Student: The target is cytidyltransferase, with this sequence: MSGRIVVISGYFNPIHSGHLDYIDAASDLGDFLVVIINNDDQVKIKGSTPFMSEDERQRVVSSIKGVHYTYVSTDEDESVSNSLLNIYYLFRDNYDFIDMTFANGGDRKEGGIPEEEVCNRFGIKMAYNVGGEKTQSSSNLIKEAQDNGAI

The starting minibinder is: EDIFFEIVKRIVLFRRNGSSEAEREPTLNSLRNFLDSDKPLSPEYREQIRAVVDGEADIEELRRSFQ

All structures here are predicted, and every verdict on binding is computed from them rather than measured.

The first candidate is R16W. The binder's loop residue R16 forms a salt bridge with target D55 and rests against V72. Does R16W hurt binding?

Tutor: Yes, it hurts predicted binding. The tryptophan finds no lasting contact with the target. A long, positive side chain probably suits this acidic spot better than a rigid, neutral ring. The starting design remains the running best.

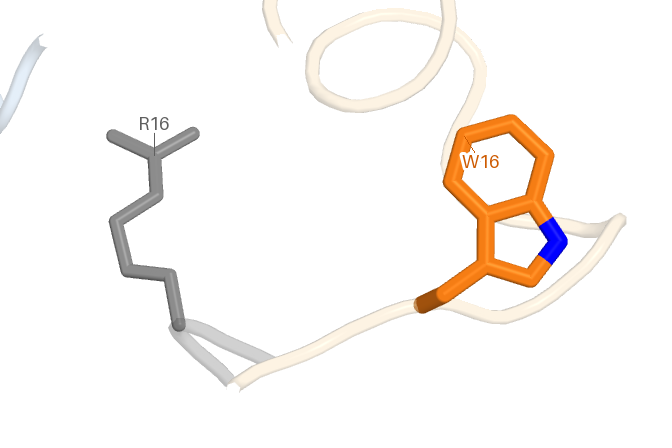
R16W, with the old binder laid onto the new pose, the old side chain gray and the new one orange; target residues, blue in close-ups, are too distant to appear here. In every panel, a dashed line is a polar contact in that particular model; the text goes by what most predictions agree on, which may be fewer bonds.

Student: Binder S30, in helix 2, hydrogen-bonds to the backbone of target H68. After S30Y, does the binder bind more or less avidly?

Tutor: Far less avidly, the prediction suggests. The binder cannot be placed reliably, so there are no new contacts to read. Serine sits close to the target's backbone, where a tyrosine ring may not fit.

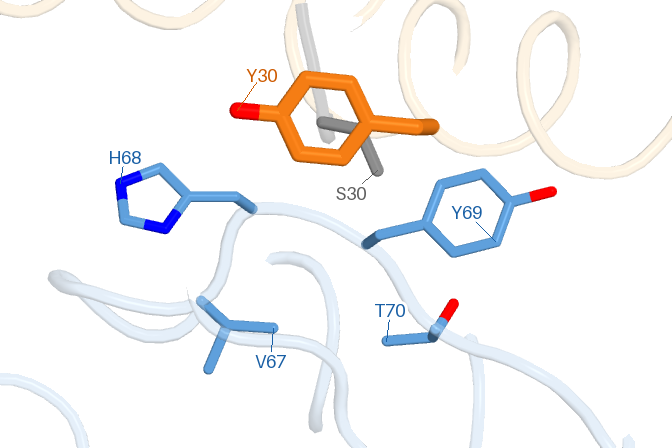
S30Y beside target V67, H68, Y69 and T70.

Student: Consider F4Q, in helix 1, where the phenylalanine touches target M1. Does it raise, lower, or preserve binding?

Tutor: It roughly preserves predicted binding. Q4 lies against target F32, while binder I3 gains contact with target G3 and binder I11 loses F32. The ring seems dispensable, but the change is not kept.

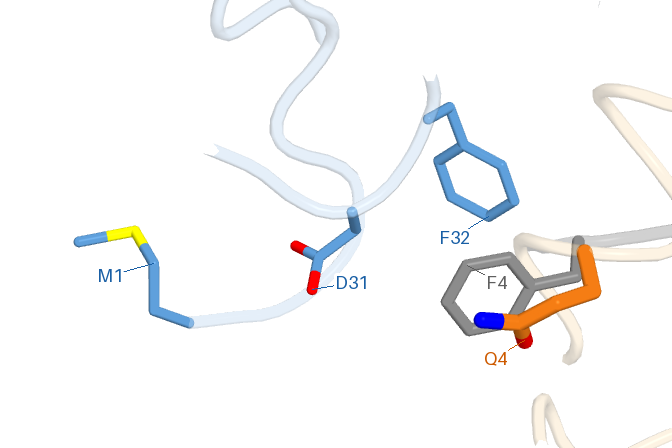
F4Q with target M1, D31 and F32.

Student: Binder P26, in helix 2, touches target Q58, while R15 in a loop and R50 in helix 3 have no stable target contacts. Can you tell me whether R15D/P26V/R50E improves or worsens binding?

Tutor: It improves predicted binding and becomes the running best. V26 reaches target R59 as well as Q58. Binder F4 gains target F32, and binder I11 shifts from F32 to F91. Binder F14 loses target Y71, and binder R16 loses its salt bridge to D55. Valine may fit the hydrocarbon stretches of Q58 and R59 while restoring the backbone NH that proline lacks, but none of the three changes can be credited alone.

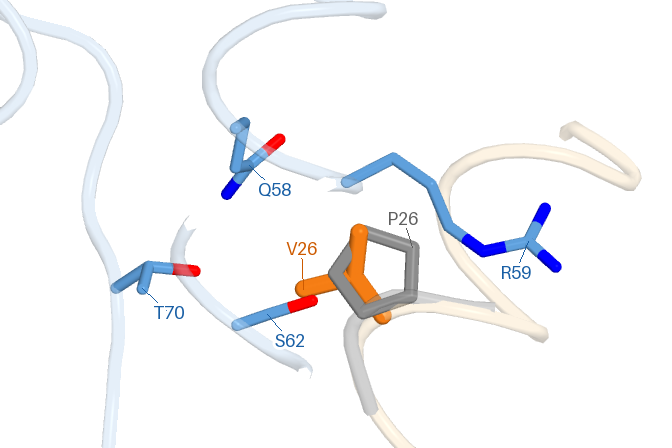
P26V with target Q58, R59, S62 and T70.

Student: Binder V26 now leans on target Q58 and R59. Is this binder improved by V26G?

Tutor: It appears not; predicted binding worsens sharply, and no dependable pose emerges. Glycine removes the side chain and makes helices more flexible, either of which could explain the loss.

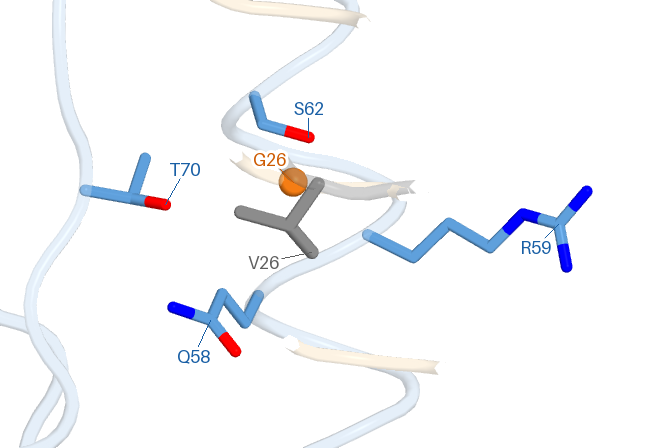
V26G near target Q58, R59, S62 and T70.

Student: Threonine resembles that valine in shape, so it might also reach target Q58 and R59. Does V26T hurt binding?

Tutor: Yes, modelled binding weakens, though less than with glycine. T26 keeps Q58 but loses R59. Binder I11 loses target F91, and binder E23 comes near target D55, another negative charge. Trading a methyl for a hydroxyl probably spoils a nonpolar fit, so valine stays.

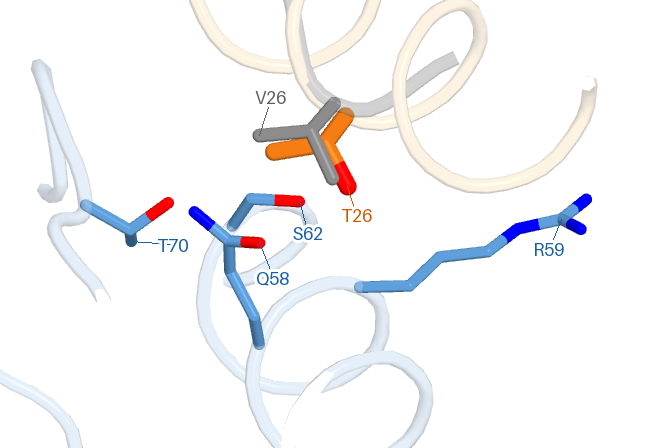
V26T alongside target Q58, R59, S62 and T70.

Student: V26N/N33D/K39R replaces the same valine and two more binder residues. N33, in helix 2, hydrogen-bonds to the backbone of target S62, I64 and V67, and K39, in a loop, forms a salt bridge with target D31. Does this candidate bind more or less avidly?

Tutor: Much less avidly in the prediction, with no trustworthy placement. N33D is a plausible cause, since aspartate cannot donate hydrogen bonds to backbone carbonyls as asparagine can. The other changes may contribute too.

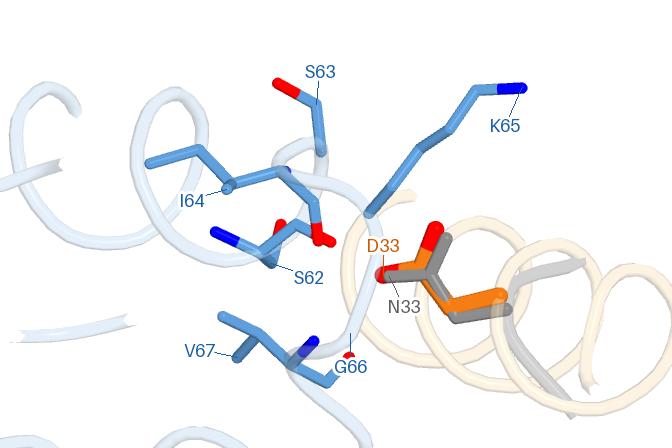
N33D, with the variant laid onto the earlier design's pose, among target S62, S63, I64, K65, G66 and V67.

Student: Consider F34K, in helix 2, where the phenylalanine sits against target F32 and H68. Does it raise, lower, or preserve binding?

Tutor: It greatly lowers predicted binding and leaves the pose uncertain. This aromatic patch likely favors a nonpolar partner over a charge that is costly to shield from water.

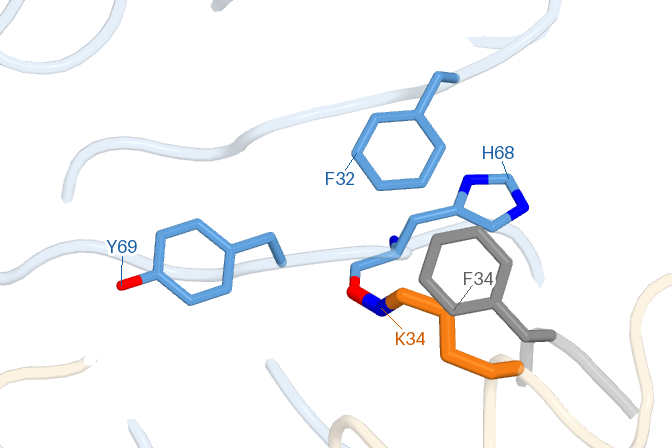
F34K with target F32, H68 and Y69.

Student: In the running best, F4 of helix 1 contacts target F32. Can you tell me whether F4S improves or worsens binding?

Tutor: It improves computed binding and is carried forward. S4 only grazes F32, but binder I3, R10 and S37 gain contacts with target I5, Y69 and H68, respectively. Binder I11 loses target F91, while binder S30 loses its hydrogen bond to H68 and F34 its contact there. Since glutamine is neutral in the starting design, small size may be what helps, letting the helix settle differently.

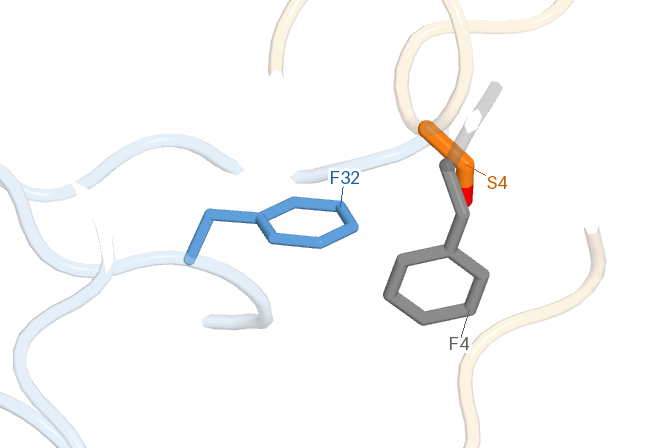
F4S next to target F32.

Student: Binder I7, also in helix 1, nestles against target F32 and F91. Is the binder improved by I7W?

Tutor: It appears not; predicted binding worsens. W7 touches target M1, I5, F32, V34, H68 and F91, but binder I3 loses target G3, I5 and F32. The large ring seems to gain its contacts by displacing its neighbor one helical turn away.

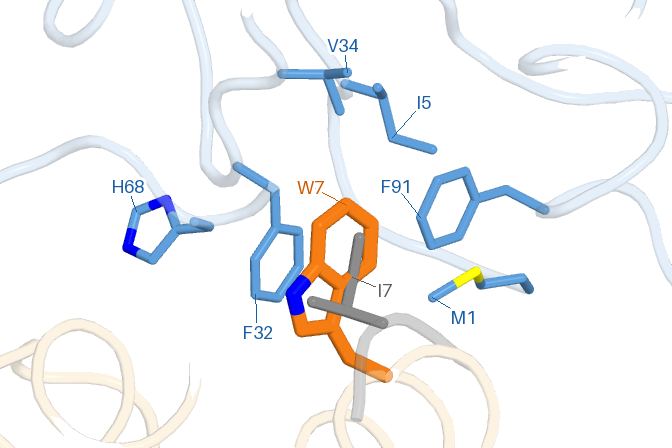
I7W among target M1, I5, F32, V34, H68 and F91.

Student: Binder I59, in helix 4, has no persistent contact with the target. Does I59L hurt binding?

Tutor: No, it is predicted to help, and it joins the running best. L59 also stays off the interface, while binder R16 gains contact with target V72. Leucine may suit the helix better, but the contacts do not clearly explain the gain.

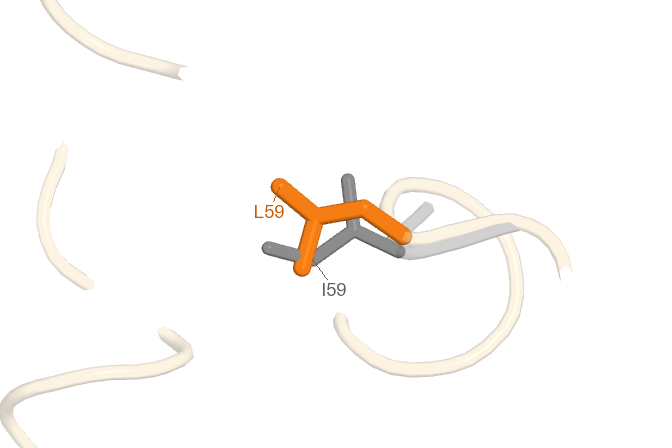
I59L, with no target residue close enough to draw.

Student: Binder I7 now touches target I5, F32 and F91, whereas Y45 in helix 3 and R63 in helix 4 have no regular target partners. After I7L/Y45K/R63I, is binding more or less avid?

Tutor: Far less avid, by prediction. L7 keeps both phenylalanines but loses I5. Binder R16 loses target V72, and binder N29 and S37 lose hydrogen bonds to target R59 and H68. New contacts from binder S4, F14 and D15 to target F32, L90 and Y69, respectively, apparently do not compensate. Either leucine's shape or a disturbed binder fold could be responsible.

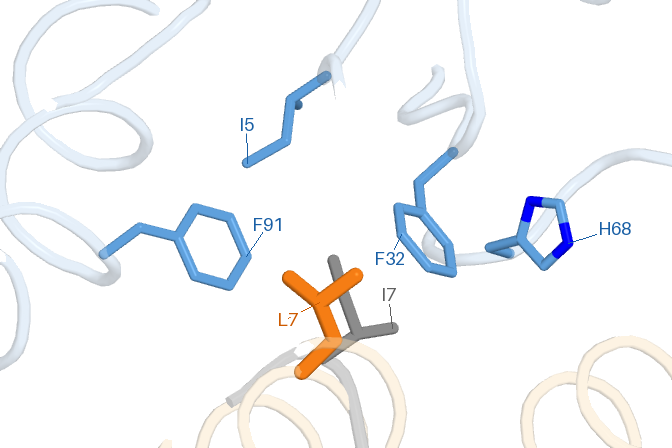
I7L with target I5, F32, H68 and F91.

Student: Consider E1Y/E25N/N29R. At the binder's tip, E1 brushes target M1 and Y95. In helix 2, E25 lies against target R59, while N29 hydrogen-bonds to S62 and the R59 backbone and touches S63. Does this raise, lower, or preserve binding?

Tutor: It lowers predicted binding steeply, with no reliable pose. Removing a negative charge and adding a bulky positive one near target R59 could cause repulsion and break hydrogen bonds, though the three effects cannot be separated.

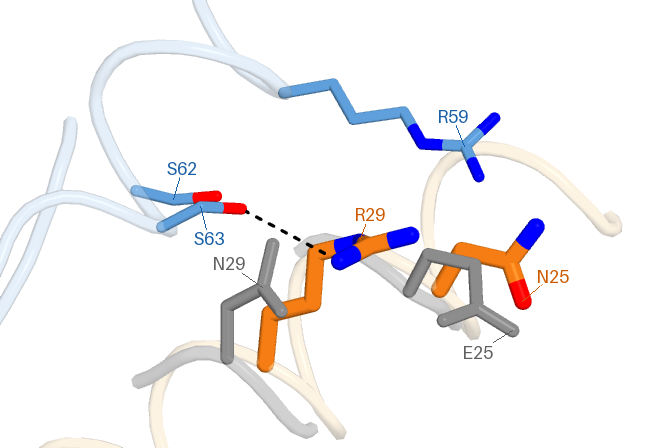
N29R and E25N with target R59, S62 and S63.

Student: Binder L62, in helix 4, makes no sustained target contact. Can you tell me whether L62F improves or worsens binding?

Tutor: It worsens modelled binding greatly. F62 does not engage the target either, and binder S37 loses its hydrogen bond to target H68. That alone hardly explains such a drop; the larger ring may disrupt the binder's own packing.

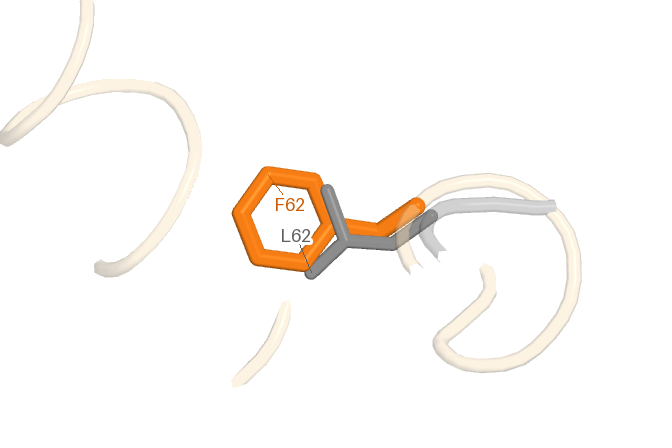
L62F, with no target residue within drawing range.

Student: In helix 2, N29 hydrogen-bonds to target R59 and S62, S30 lightly touches target S62, H68 and Y69, and F34 meets target F32. Is the binder improved by N29W/S30N/F34N?

Tutor: It appears not; predicted binding is far weaker, and the binder's placement is unresolved. Enlarging two small polar residues while removing an aromatic contact probably ruins this helix's fit, but no single change can be blamed.

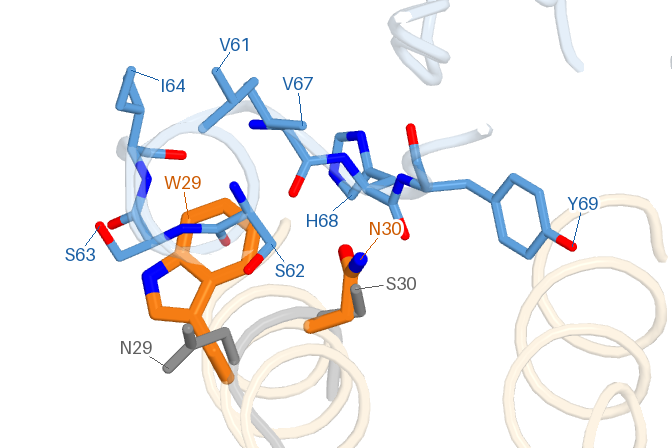
N29W and S30N, with the variant laid onto the earlier design's pose, near target V61, S62, S63, I64, V67, H68 and Y69.

Student: Binder D54, in helix 3, has no consistent partner on the target. Does D54R hurt binding?

Tutor: No, predicted binding is essentially unchanged. R54 has no partner either, which is probably why reversing the charge matters little. The running best keeps aspartate.

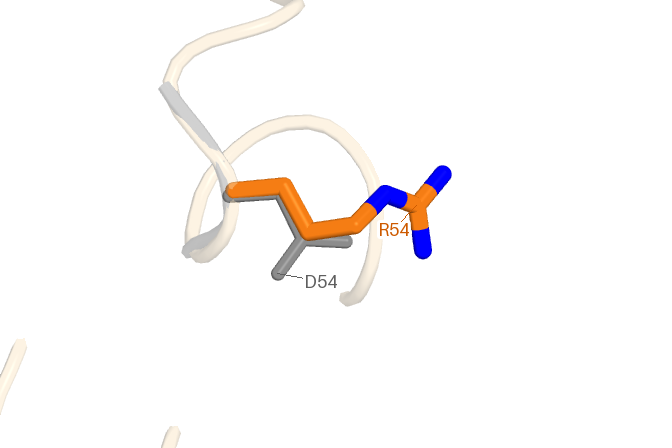
D54R, with no target residue near enough to show.

Student: Binder loop residue D2 makes a backbone hydrogen bond to target Y95, and loop residue F14 touches target Y69. R10, in helix 1, contacts target Y69, L90 and F91, hydrogen-bonds to the L90 backbone and forms a salt bridge with D93. After D2K/R10Y/F14Y, is binding more or less avid?

Tutor: Much less avid, the prediction indicates. K2 keeps its hydrogen bond and rests on target Y95, to which binder I3 also bonds. Y10 retains L90 and F91 but loses Y69 and the salt bridge. Y14 only skims Y69, and binder N33 loses its packing against target V67. Losing the charge pair and loosening the hold on Y69 may explain the drop, though no change is isolated.

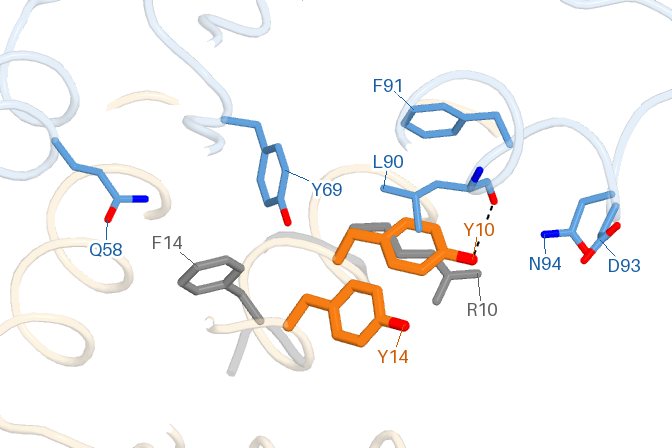
R10Y and F14Y with target Q58, Y69, L90, F91, D93 and N94.

Student: Which design is best overall?

Tutor: The one carrying F4S/R15D/P26V/R50E/I59L, which has a confidently modelled interface and is predicted to bind far better than the start: EDISFEIVKRIVLFDRNGSSEAEREVTLNSLRNFLDSDKPLSPEYREQIEAVVDGEADLEELRRSFQ

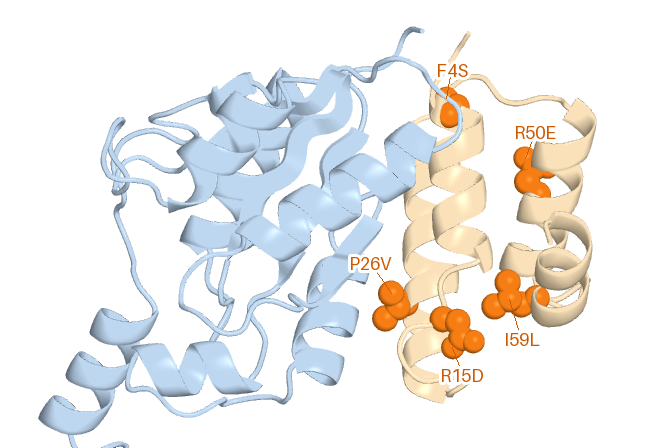
The whole final complex, with the target pale blue, the binder pale orange and side chains that differ from the start as orange spheres.

Student: What does this target want from a binder?

Tutor: The predictions favor nonpolar side chains over the target's I5, F32, F91 and Y95 patch: isoleucines at binder positions 3 and 7 and phenylalanine at 34, with a small serine at 4. Binder F14 covers target Y69, and valine does best of the residues tried at 26, against target Q58 and R59.

The favored design also keeps a small residue at 30 and asparagines at 29 and 33, whose amides bond to the target's backbone between R59 and V67. Positive side chains meet the target's acids: binder R10 with D93, R16 with E54 and D55, and K39 with D31. Support is less direct for positions 10, 14, 29, 33 and 39, which change only in groups, and for 3, which never changes.

The predictions disfavor bulky rings at binder positions 7, 16 and 30, glycine or threonine at 26, and lysine at 34. Away from the interface, they favor leucine at both 59 and 62, and argue strongly against phenylalanine at 62.